# A helical minibinder against a Spirosoma YCII-related domain

Target, a YCII-related domain-containing protein from Spirosoma: MQYVVHAYDHTDADALDRRMATRPAHLDYVRELKAKGQFVLGGALLDPVGQMIGSMLLLDLETEEQLADYLKSDPYIVQGVWDKVDVKPFRRADV

Starting binder, 91 residues: VRKFDIEEAYKKYKRYQKIVKRQVRKALKTKNENYIRDLLSELEYASKRFRELLKEADPKDPKERKIVKEALRYLIKGPESYAEFLRELLR

Predicted structure:
Amino acid sequence: MQYVVHAYDHTDADALDRRMATRPAHLDYVRELKAKGQFVLGGALLDPVGQMIGSMLLLDLETEEQLADYLKSDPYIVQGVWDKVDVKPFRRADV
Amino acid sequence: VRKFDIEEAYKKYKRYQKIVKRQVRKALKTKNENYIRDLLSELEYASKRFRELLKEADPKDPKERKIVKEALRYLIKGPESYAEFLRELLR
């Protein structure tokens, strides 16, 4: 089952600093997901001037347990970089 | 119509560069070469994107012309020079 993750950072003065401090761990974690075939694509959501304000990920997970493990494990969740995290099951259009 | 204020964009860019530079200093102290490379990539992307934003300034607005001139000088002497230093260090 594919899942789309839309996540937005906190808006306080330190939010971007927390993201940048945590980003090495997040990128290493995403590389681990990719090695397991669990990461399809993703990146930073940007404001109009190109500052990072959130994330989008497309995951490919076999079980609800793997989704639950993701939600407990992503360094951006664990370290409080993301304020709001929305996850939806996802079906690609047949085009 | 442009979706941003050039002066606000420049202030945000400067703040972002301070944050990235602090993270580079921490990564150098801990010898985290992978993160230094990630931060170098980010410095280069941010500088390139900001140069593209500066091209959207109104050439008929004296205030915006002054901001562009100051911002280009800042880019050359600051983050772009710092990125060049890091590239040489990582060779």

The site combines a helical stretch of the target, from Leu16 to Arg31, with strand residue Leu46 and the loop from Asp47 to Met52. The binder meets it mainly with its first two helices, and every substitution is in the binder. All structures and effects described here come from computational prediction of the interface, not from measurement.

## Helix 1 and the target's helical stretch

In terms of predicted binding, Y16I with I19K is a step backward from the starting design. Originally, binder Tyr16 lies against target Leu16, and binder Ile19 against target Leu16, Asp17 and Met20. The variant has no reliable pose. Shrinking one side chain and charging the other may spoil this largely nonpolar patch.

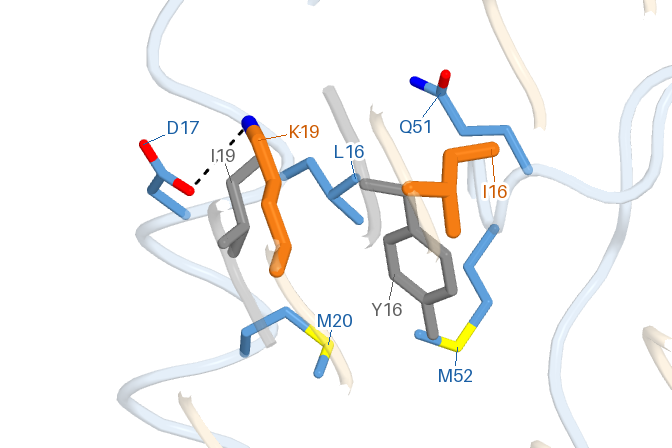
Y16I and I19K near target Leu16, Asp17 and Met20, with old side chains gray, new ones orange and target residues blue. Throughout, dashed lines are the polar contacts of just the one model drawn; the discussion ignores those that don't recur across predictions.

The binder bearing F4L and R22E is predicted to engage the target far less tightly than the running best, still the starting design. Binder Phe4 had touched target Val49, and binder Arg22 had formed a salt bridge with target Asp17. No dependable pose emerges. Glutamate would face a like charge, though the smaller leucine may also contribute.

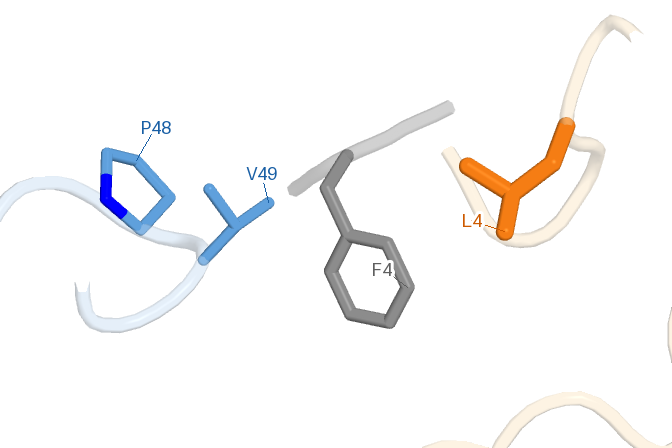
F4L near target Pro48 and Val49, with the variant laid onto the earlier design's pose.

Modeling suggests that, with R15S and R22A, the binder loses affinity. Binder Arg15 only grazed target Gln51, while alanine at position 22 cannot pair with target Asp17. Placement is again uncertain. Both variants lacking Arg22 fare poorly, which suggests that its salt bridge matters, although neither isolates it.

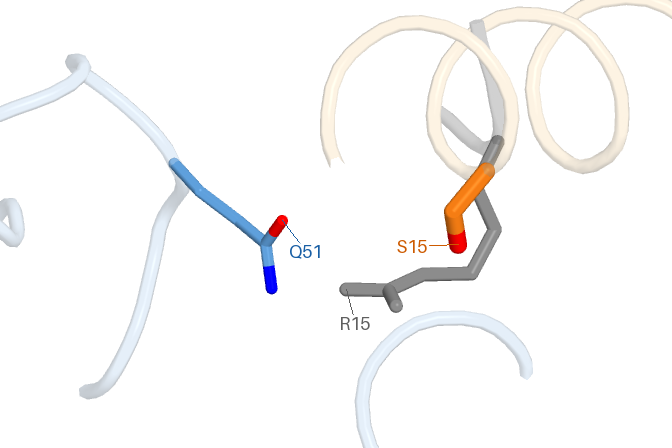
R15S near target Gln51, with the variant laid onto the earlier design's pose.

## The faces opposite target Met20 and Arg31

With Y13F and N34Q, the binder is expected to hold the target more firmly. Binder position 13 makes no lasting contact with either side chain. On helix 2, Asn34 made none either, but the longer Gln34 reaches target Arg31. That reach is a plausible cause, though the effects of the pair cannot be separated. This variant becomes the running best.

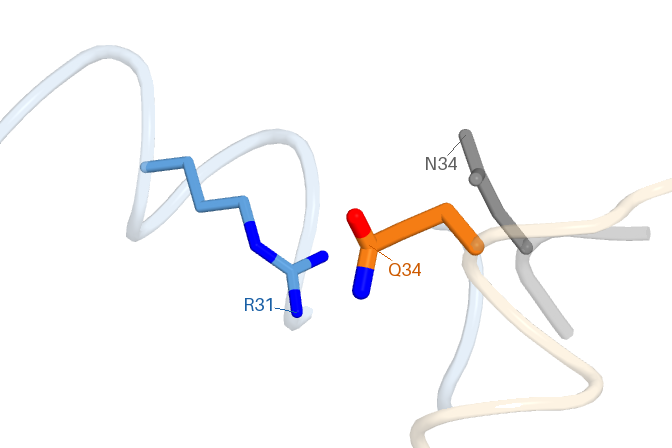
N34Q beside target Arg31.

For predicted binding, Q23F with D38H is a step down from the running best. Binder Gln23 touched target Met20, and Phe23 spreads across target Asp17, Met20 and Ala21. Binder His38 keeps Asp38's contact with target Leu27 but loses its salt bridge to Arg31. Binder Phe4 and Ala9 also leave target Val49. These losses may outweigh the ring's wider coverage, and neither substitution is kept.

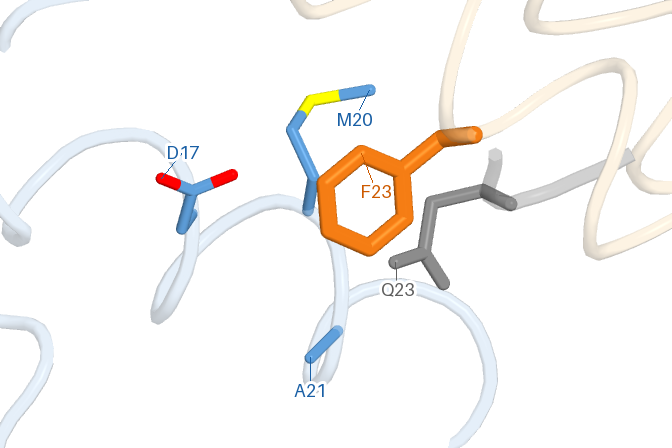
Q23F beside target Asp17, Met20 and Ala21.

The binder bearing L39K is modeled as engaging the target far less tightly, and it has no well-defined pose. Binder Leu39 only brushed target Met20, so direct contact explains little. The leucine may instead support the packing of the binder's helices, a role that a charged lysine would fill poorly.

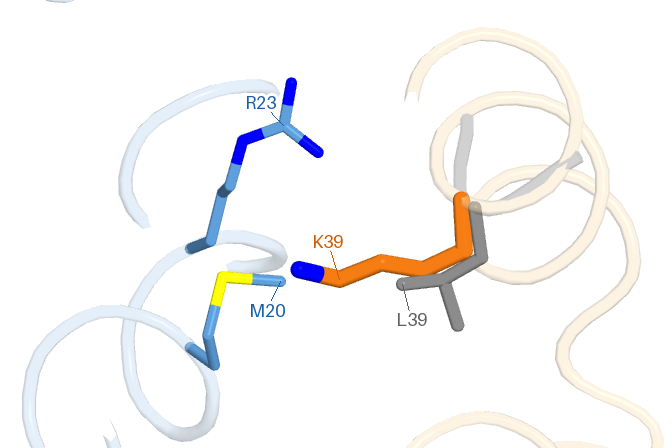
L39K near target Met20 and Arg23, with the variant laid onto the earlier design's pose.

Modeling suggests that K14R with D38N costs the binder affinity. Binder Lys14 had no lasting target contact, whereas binder Asp38 met target Leu27 and Arg31. The variant cannot be placed reliably. Asparagine has nearly the shape of aspartate without its charge, so loss of the attraction to Arg31 is the likelier cause.

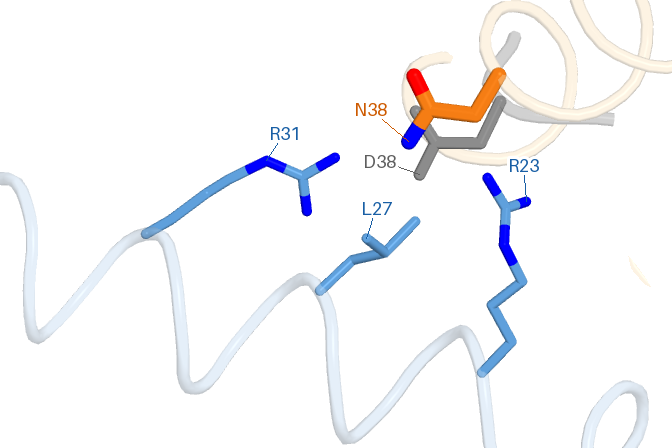
D38N near target Arg23, Leu27 and Arg31.

With Q23F and F85V, the binder is predicted to hold the target more firmly. Binder Phe23 covers target Met20, as glutamine did, and adds Ala21, a nonpolar surface suited to a ring. Position 85, on helix 3, stays clear of the target. Binder Asp38, retained this time, gains a hydrogen bond from its backbone to target Arg23, while binder Tyr35 loses one to the Met20 backbone. Both substitutions are carried forward, with the credit unassigned.

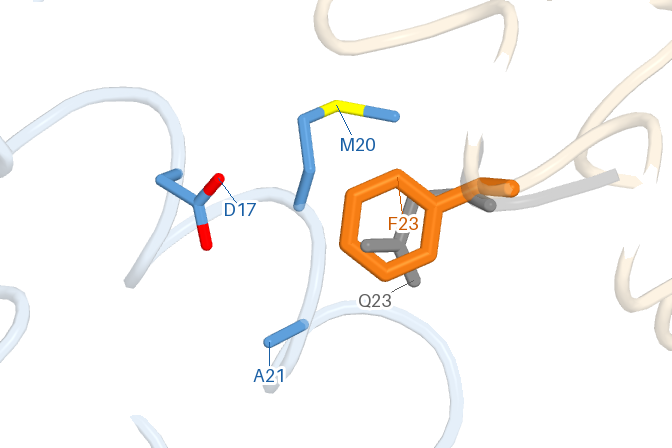
Q23F near target Asp17, Met20 and Ala21.

In terms of computed binding, D38G is a large step backward, leaving no trustworthy pose. Glycine has no side chain to rest on target Leu27 or pair with Arg31, and it also tends to destabilize helices. This substitution alone shows the importance of binder Asp38. Histidine, asparagine and glycine all lack its negative charge, which is probably part of what matters.

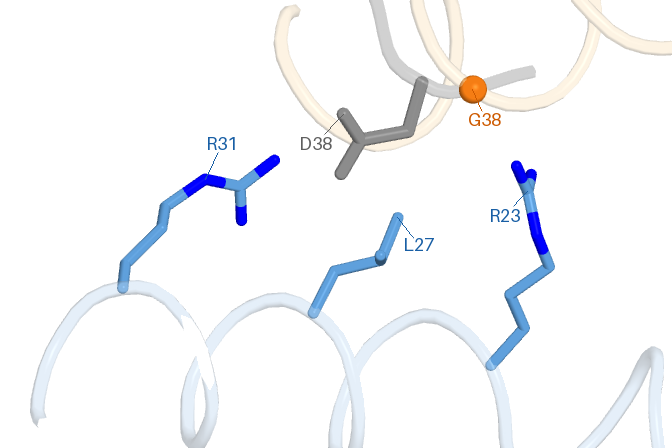
D38G near target Arg23, Leu27 and Arg31.

## Around the target's Asp47 to Met52 loop

The binder bearing K12Y is predicted to engage the target more tightly than the running best does. Binder Lys12 formed a salt bridge with target Asp47 and touched Val49 and Gln51. Tyr12 instead lies against target Leu16, Gly50 and Gln51, while binder Tyr16 gives up Leu16. A broad ring spanning the target's helix and loop seems worth more here than the ion pair. K12Y joins the running best.

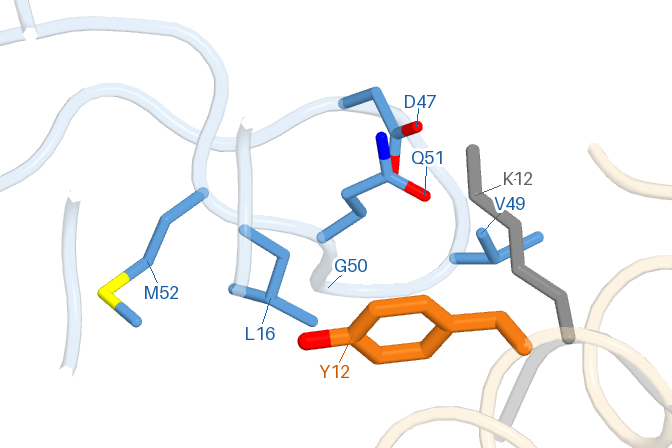
K12Y among target Leu16, Asp47, Val49, Gly50 and Gln51.

Modeling suggests that, with E56K, the binder retains about the same affinity. Neither side chain makes lasting contact with the target. Elsewhere, binder Arg2 pairs with target Asp47 while binder Glu8 approaches that same acid, so attraction and repulsion may offset each other. The running best keeps Glu56.

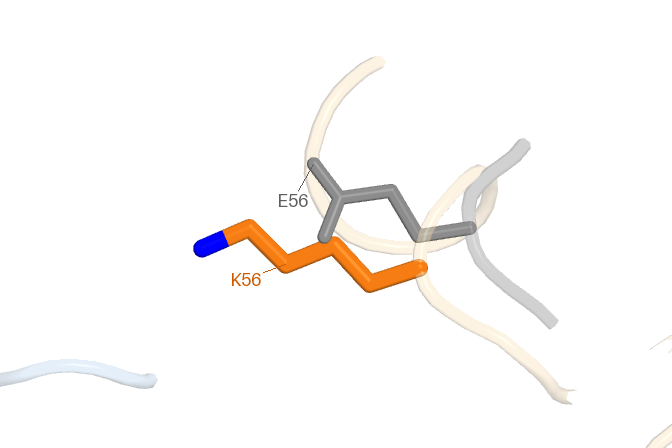
E56K, with no target residue close enough to be drawn.

With E8P, L39E and E42L, the binder is expected to hold the target much less firmly. Binder Glu8 had touched target Val49, Glu42 had touched target Met20, and Leu39 had skimmed target Met20 and Arg23. No convincing pose remains. Proline may disrupt helix 1, and glutamate may disturb packing at position 39, but the blame cannot be divided.

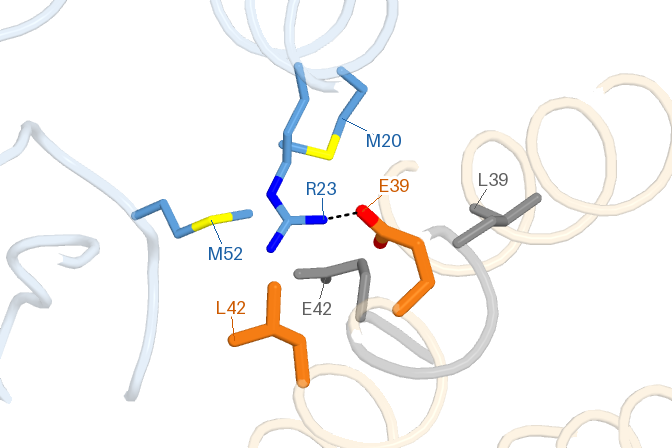
E42L and L39E near target Met20, Arg23 and Met52.

For predicted binding, the combination of E8M, Y12K and L39I falls far below the running best. Binder Met8 lacks glutamate's contact with target Val49, and binder Phe4 and Ala9 lose theirs too. Lys12 recovers the salt bridge to target Asp47 but surrenders the tyrosine's contacts, a reversal that probably accounts for some of the loss. Ile39 still only grazes target Met20, though its branched shape may fit the binder less well than leucine.

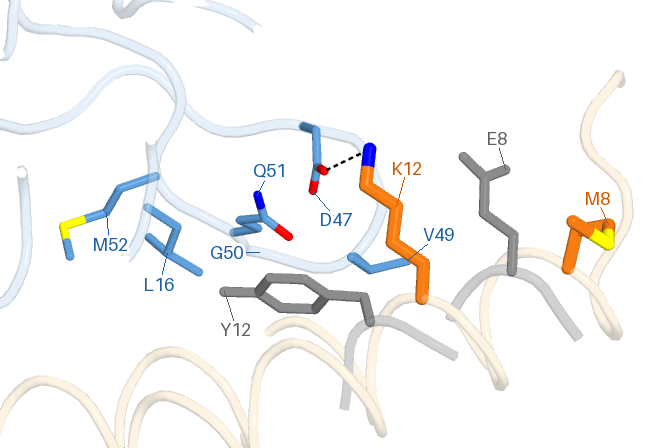
Y12K and E8M near target Leu16, Asp47, Val49 and Gly50.

## Along helix 2 and the edges of the site

The binder bearing V1M, S41E and L53V is predicted to engage the target more tightly. Binder position 1 stays off the target, and Val53 preserves leucine's contact with target Val49. Where binder Ser41 had no partner, the longer, acidic Glu41 forms a salt bridge with target Arg23. Binder Glu42 also picks up target Met52, and binder Arg49 replaces Tyr45 against target Leu46. The new ion pair is an appealing explanation but is not isolated. All three substitutions enter the running best.

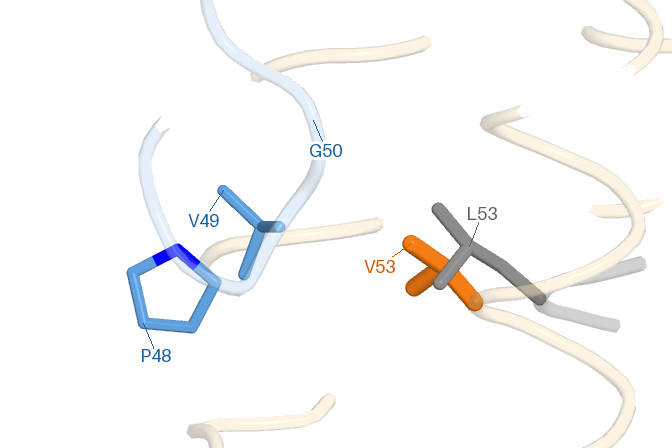
L53V near target Pro48, Val49 and Gly50.

Modeling suggests that the binder loses affinity upon A46M and S81K. Binder Ala46 had no lasting contact, and Met46 only brushes target Gly50, which binder Arg49 now leaves. Position 81, on helix 3, remains off the target. Methionine may crowd the loop, but new contacts also appear, including a salt bridge from binder Glu42 to target Arg23, so the cause is unclear.

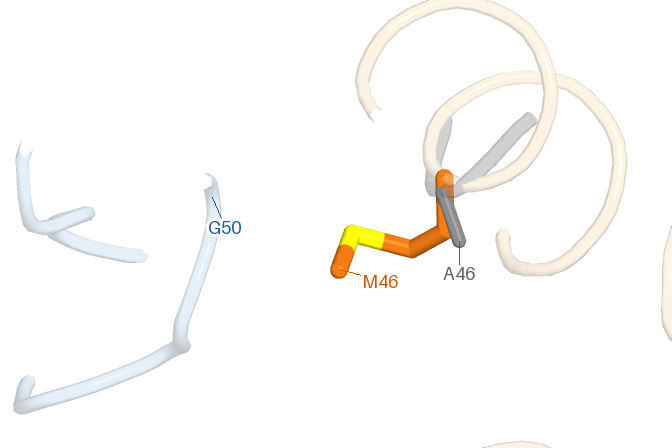
A46M beside target Gly50.

With D5E and A83I, the binder is expected to hold the target less firmly. Either acid at binder position 5 merely skims target Val49, and position 83 makes no lasting contact. Binder Glu8 withdraws from target Val49 and Asp47, and binder Glu42 from target Met52. The effect is probably indirect, perhaps because the bulkier isoleucine shifts the helices.

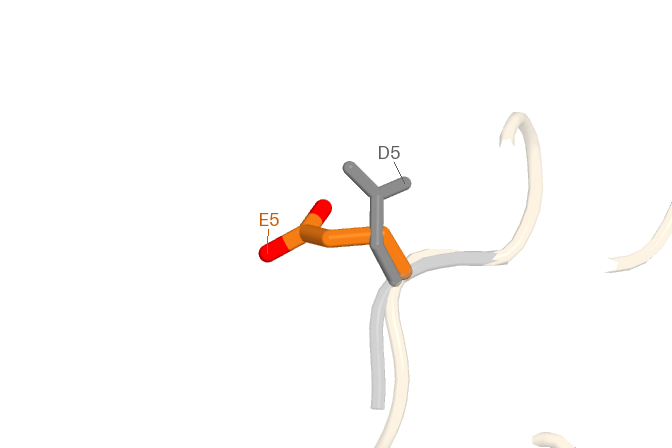
D5E, with no target residue close enough to be drawn.

In terms of predicted binding, K21E, Y35F and E56K together are a large step backward. Binder position 21 stays off the target, Phe35 rests on target Pro24 as tyrosine did, and Lys56 gains a hydrogen bond to the backbone of target Pro48. Binder Phe4 loses target Pro48, and binder Glu42 loses target Met52. These modest changes do not explain so large a drop. E56K was neutral in an earlier design, which casts some suspicion on the other two.

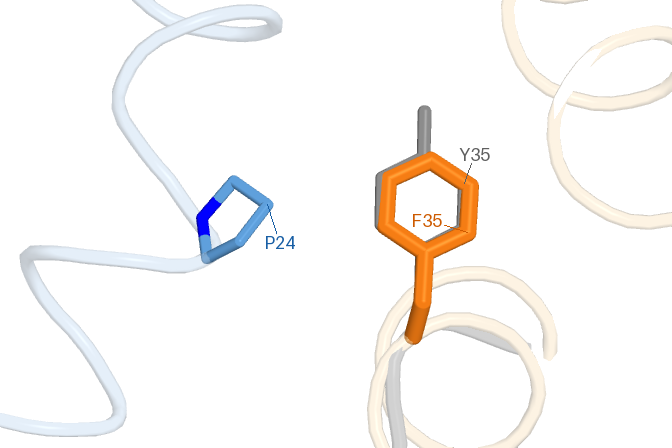
Y35F beside target Pro24.

## The resulting complex

The best design overall carries V1M, K12Y, Y13F, Q23F, N34Q, S41E, L53V and F85V. It is predicted to bind far better than the starting design, with a confidently modeled interface.

Final binder: MRKFDIEEAYKYFKRYQKIVKRFVRKALKTKNEQYIRDLLEELEYASKRFREVLKEADPKDPKERKIVKEALRYLIKGPESYAEVLRELLR

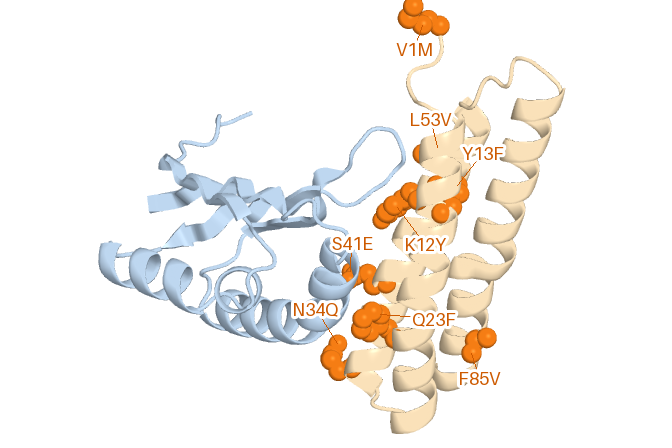
The whole final complex, with the target pale blue, the binder pale orange and side chains that differ from the start as orange spheres.

## What this target wants

The predictions favor charged partners along the target's helical stretch: binder Asp38 for target Arg31, Arg22 for target Asp17, and Glu41 for target Arg23. Asp38 has the firmest support, since the other two were only changed alongside further substitutions. Binder Gln34 adds contact with target Arg31.

They also favor broad nonpolar coverage. The clearest case is binder Tyr12, spanning target Leu16, Gly50 and Gln51 in place of a salt bridge. In the best design, binder Ile19 covers target Leu16, Phe23 covers target Met20 and Ala21, and Tyr35 covers target Pro24. Binder Phe4, Ala9 and Val53 surround target Val49, while the long side chains of binder Glu42 and Arg49 reach target Met52 and Leu46, respectively.

The predictions argue against removing the charge at binder position 38 or replacing Leu39, slight as its target contact is. More tentatively, they disfavor losing Arg22, charging position 19, putting proline in helix 1, and adding bulk at positions 46 or 83.